# Shaping a minibinder against an IS200-like transposase domain

The target is a transposase IS200-like domain-containing protein from a Clostridiales bacterium.

Target sequence: MLKQRKNIRLRYFDYNSAGAYFVTFCTHNQDNILASFVGAIHESPEMILTDYGIIVDNIIKNLQYQNVSIPYYTVMPNHVHLVIIVNDNVVKNTRSIVSNVIGFIKMNASKQAHKIDENINVWQRGFYDHVIRDENDYISIVEYIQNNPLKWVLDKYYK

Starting minibinder: MRTLSISFNGRTGRYLLFVNYSPSPDDDDDDDDEPKKGYVEDVSKHDSLEEVLAAAREAYREMQ

All structures and binding effects here are computed predictions that experiments would have to confirm.

## The first two strands and their neighbors

With S22T in place, the binder is predicted to roughly match the running best, which is the starting design. Threonine keeps the hydroxyl at this second-strand position and adds a methyl group. Neither version settles into a reliable binding mode, so there are no contacts to compare, and S22 stays.

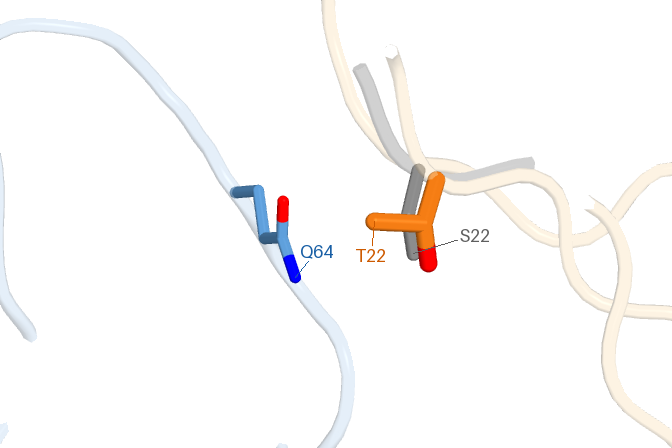
S22T near target Q64, with the old side chain gray, the new one orange and target residues blue. Only one of the repeated predictions is pictured each time, with dashes for its possible hydrogen bonds; some don't hold up in repeat predictions, and the text doesn't count them.

The predicted outcome of S7D is a gain in binding to the target. The serine version has no dependable placement, whereas D7, in the first strand, rests against target I54 and hydrogen-bonds to target N58. A short carboxylate side chain plausibly suits this helix, where a polar amide lies beside a hydrophobic residue. This candidate becomes the running best.

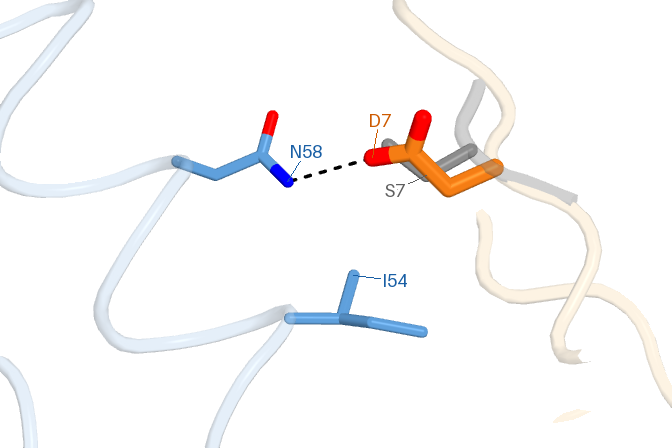
S7D with target I54 and N58.

The S5E variant's computed affinity is far lower than that of the running best. S5, also in the first strand, only grazes target N58, yet with glutamate the model can no longer place the binder reliably. A longer, charged side chain may be hard to accommodate here, and S5 is kept.

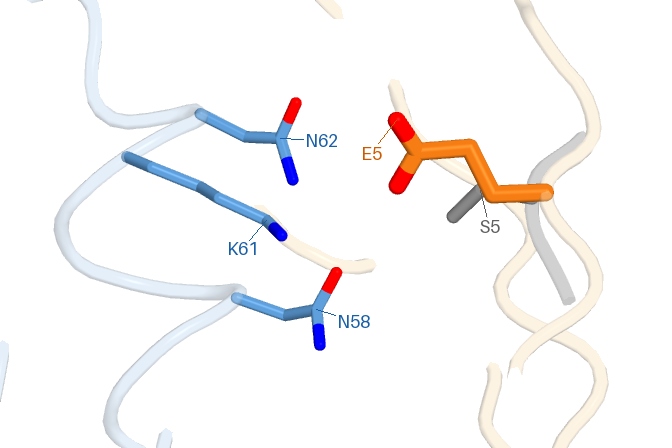
S5E laid onto the earlier design's pose, with target N58, K61 and N62.

## Both flanks of the sheet

Judged against the running best, D42R confers diminished predicted binding. D42, in the third strand, forms a salt bridge with target K115, while the arginine candidate has no well-defined complex. Reversing the charge probably turns an attraction into a repulsion, so the aspartate stays.

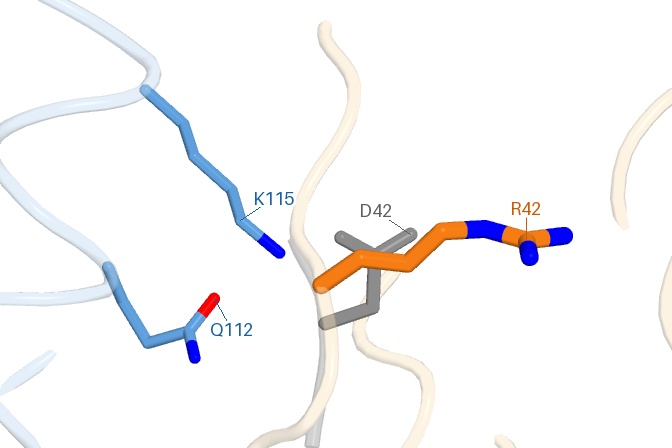
D42R laid onto the earlier design's pose, with target Q112 and K115.

D7E seems, in the model, to diminish affinity sharply. The glutamate candidate cannot be positioned with confidence, although it keeps the charge of D7 and adds just one methylene. Aspartate's reach may be what lets it touch target I54 while bonding to target N58, which would make length matter as well as charge. D7 is retained.

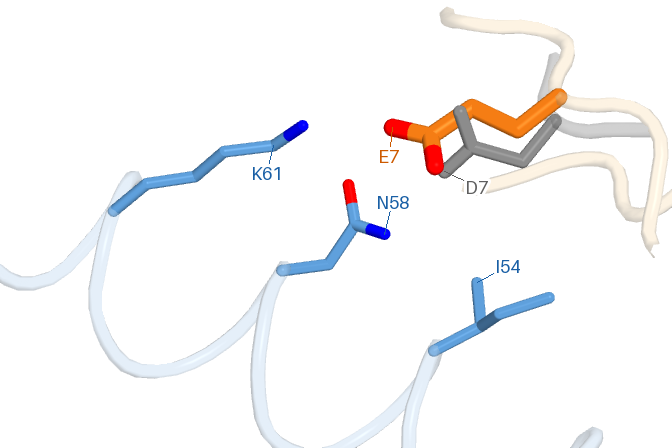
D7E laid onto the earlier design's pose, with target I54, N58 and K61.

With Y39Q in place, the binder is expected to underperform the running best. Y39, in the third strand, lies against target F104, and the binding mode becomes uncertain with glutamine. A flexible amide is probably a poor substitute for a broad aromatic ring beside a phenylalanine. The tyrosine remains.

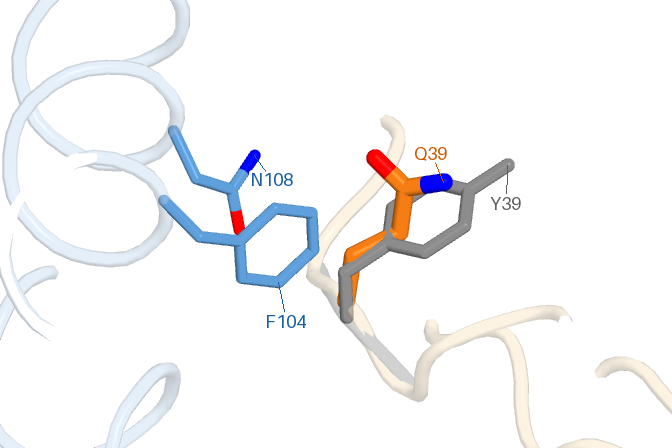
Y39Q with target F104 and N108.

The computed outcome of N20D is a loss of binding. N20, in the second strand, sits against target N62, but the aspartate version yields no trustworthy arrangement. The two side chains are almost the same shape, so the likely cost is placing a charge, and losing a hydrogen-bond donor, at a partly covered site. N20 stays.

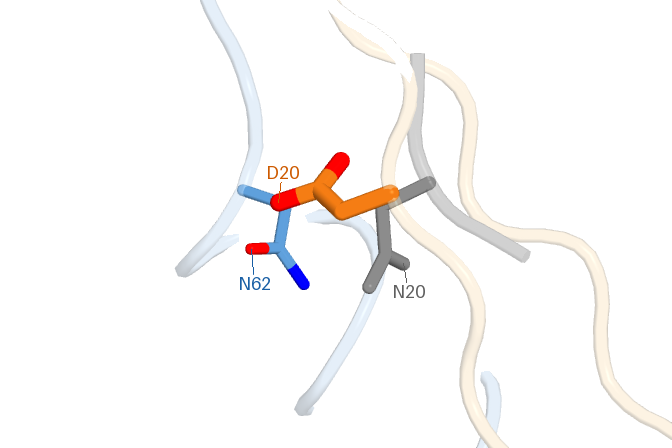
N20D laid onto the earlier design's pose, with target N62.

## The long loop and the second strand

Compared with the running best, the P35A variant has much lower predicted affinity. P35 lies in the loop leading to the third strand and leans on target Q66, whereas the alanine candidate has no settled position on the target. Proline offers both a packing surface and a restrained backbone, and losing either could matter. The substitution is dropped.

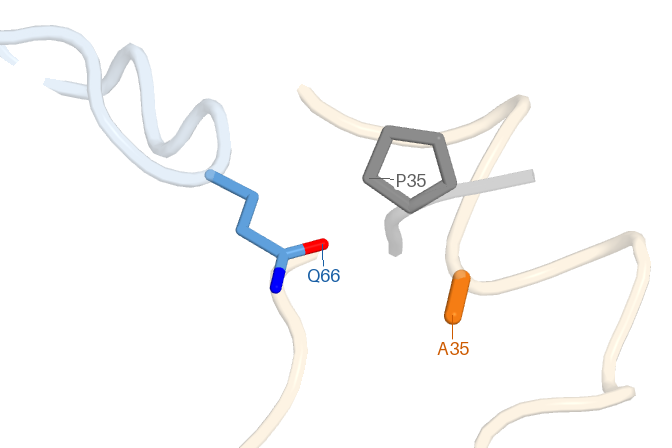
P35A laid onto the earlier design's pose, with target Q66.

Judged against the running best, L16V confers weaker modelled binding. From the second strand, L16 reaches target D51 and I54, and with valine the complex is poorly defined. Valine is hydrophobic and comfortable in strands, but it may simply be too short to reach the helix. Leucine is kept.

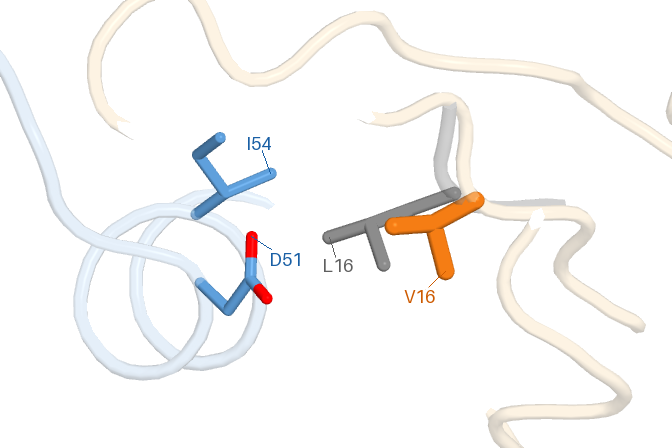
L16V laid onto the earlier design's pose, with target D51 and I54.

G38L is predicted to diminish affinity greatly. Binder G38, at the end of the loop, makes a backbone-to-backbone hydrogen bond with target Q64, while the leucine candidate finds no reliable fit. Where two backbones approach this closely, a bulky hydrophobic side chain probably gets in the way. The running best is unchanged.

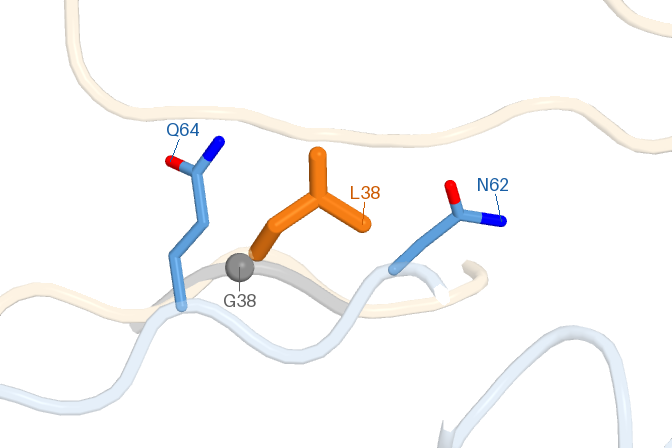
G38L with target N62 and Q64.

With P35N in place, the binder is computed to fall far below the running best. Asparagine could in principle hydrogen-bond to target Q66, which the proline touches, but no credible complex emerges. As with alanine, the missing ring is the likely problem, and P35 stays.

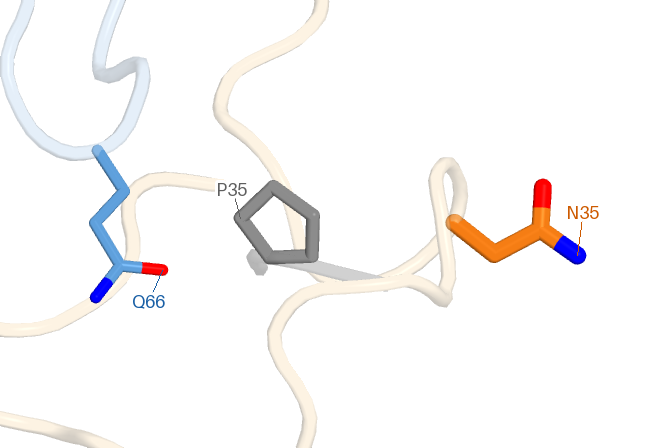
P35N laid onto the earlier design's pose, with target Q66.

The expected outcome of P35K is a loss of binding, though a smaller one than with alanine or asparagine. Proline's contact with target Q66 again gives way to an uncertain placement, leaving the milder penalty unexplained. Small, polar and long charged replacements all fall short, which suggests that the ring itself is useful. It is retained.

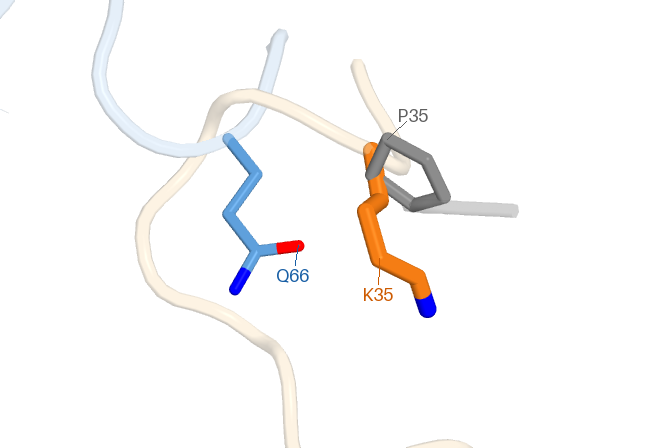
P35K laid onto the earlier design's pose, with target Q66.

The G38S variant's predicted affinity is far higher than that of the running best. Serine preserves glycine's backbone hydrogen bond with target Q64, rests against that residue, and adds side-chain hydrogen bonds to the backbone of target N62 and Q64. Unlike leucine, it appears small enough to fit and is able to satisfy the polar groups there.

The surrounding contacts shift too. Binder N20 gains a hydrogen bond to target N58 as binder D7 loses its own, and binder S22 gives up one to target Q64. In the binder's loop, P35 moves from target Q66 to target Y65, and K36 pairs its backbone with that of Q66. The benefit may therefore include a reseating of the whole loop. This candidate, carrying S7D+G38S, becomes the running best.

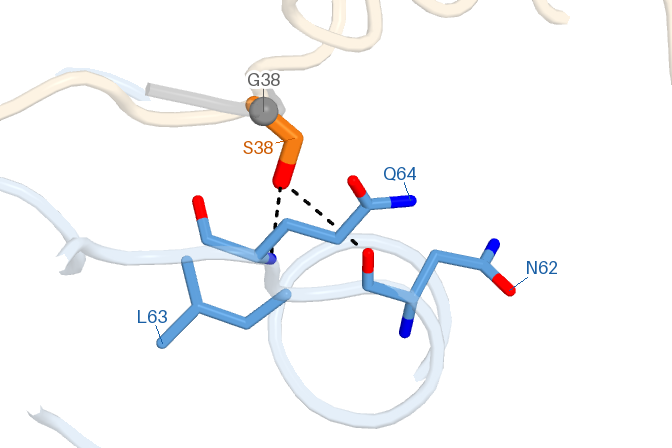
G38S with target N62, L63 and Q64.

## The first strand and the end of the loop

Judged against the new running best, S5E confers greatly diminished predicted binding. Serine still only brushes target N58, and glutamate again leaves the complex unresolved. The added hydrogen bonds at binder position 38 do not rescue this substitution, so S5 stays.

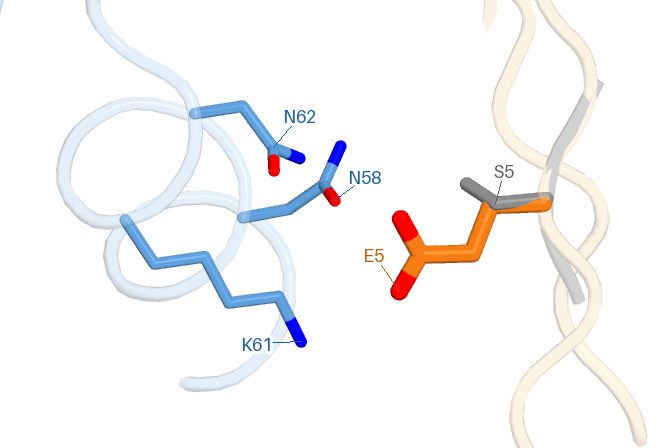
S5E laid onto the earlier design's pose, with target N58, K61 and N62.

S38V seems to cut computed affinity severely. Valine has no hydroxyl to reproduce serine's hydrogen bonds to the backbone of target N62 and Q64, and the candidate has no convincing binding mode. Since glycine is tolerated and leucine is not, branched hydrophobic bulk probably does harm beyond the missing bonds. S38 is kept.

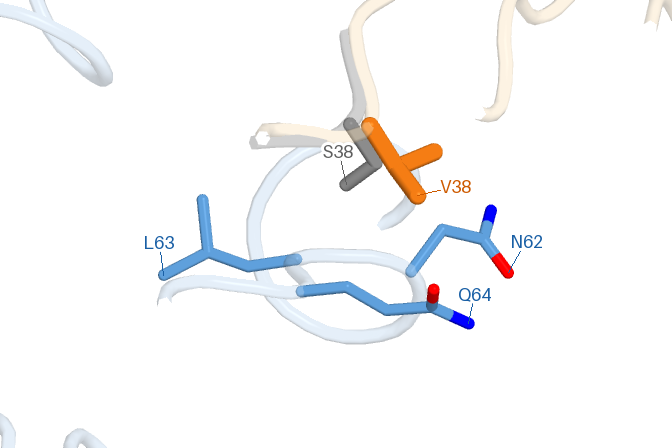
S38V with target N62, L63 and Q64.

With F8R in place, the binder is predicted to outperform the running best. Old and new side chains at this first-strand position both make only marginal contact with target I54, and elsewhere binder R11 loses its packing against target I48. These contacts do not explain the gain. The substitution joins S7D+G38S in the running best.

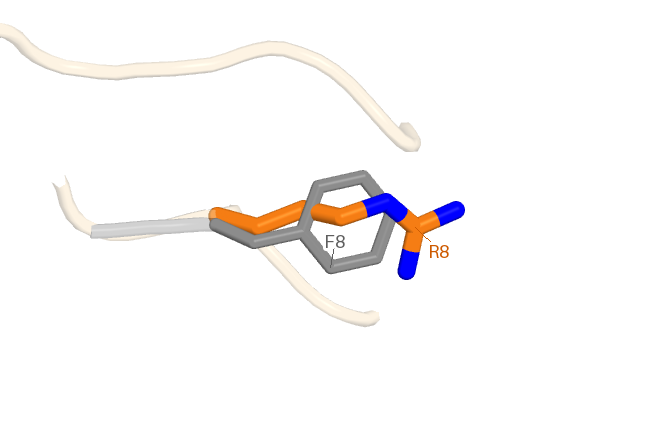
F8R, with no target residue close enough to be drawn.

The modelled outcome of S5E on this background is a large loss of binding. Once more, serine's glancing contact with target N58 is replaced by an uncertain placement of the whole binder. So light a contact cannot account for the penalty, but its recurrence suggests that glutamate's size or charge is unwelcome here. S5 remains.

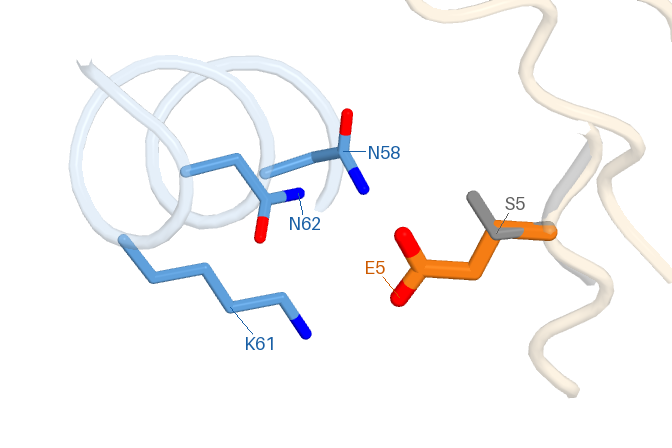
S5E laid onto the earlier design's pose, with target N58, K61 and N62.

## The interface as a whole

The best design overall carries S7D+F8R+G38S. It is predicted to bind far better than the starting design, and its interface is modelled with confidence.

Final minibinder: MRTLSIDRNGRTGRYLLFVNYSPSPDDDDDDDDEPKKSYVEDVSKHDSLEEVLAAAREAYREMQ

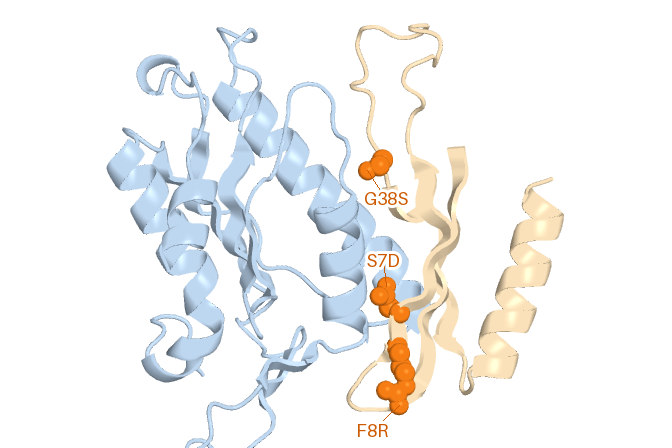
The final complex, with the target pale blue, the binder pale orange and the side chains that differ from the start as orange spheres.

Against the target helix bearing I54, I55 and N58, the predictions favor hydrophobic cover with polar partners around it. Binder L16 and F18 supply the cover, and leucine is preferred to the shorter valine at position 16. Binder D7 touches target I54 and, in the final model, forms a salt bridge with target K61. Target D51 receives a hydrogen bond from binder N9 and a salt bridge from binder K45.

Along the target's Q64 to Q66 loop, the predictions favor close backbone pairing through binder K36 and S38, with proline at position 35 against target Y65. Position 38 does best with serine's small, hydrogen-bonding side chain.

On the neighboring target helix, they favor an aromatic residue at binder position 39 against target F104 and an acid at position 42 opposite target K115. The backbone of binder V40, E41 and V43 adds hydrogen bonds to target N108, Q112 and K115. Arginine is favored over phenylalanine at binder position 8, for reasons that remain unclear.

The binder changes that the predictions disfavor most are glutamate at positions 5 or 7, leucine or valine at 38, and alanine or asparagine at 35. They also argue against lysine at 35, aspartate at 20, glutamine at 39 and a positive charge at 42.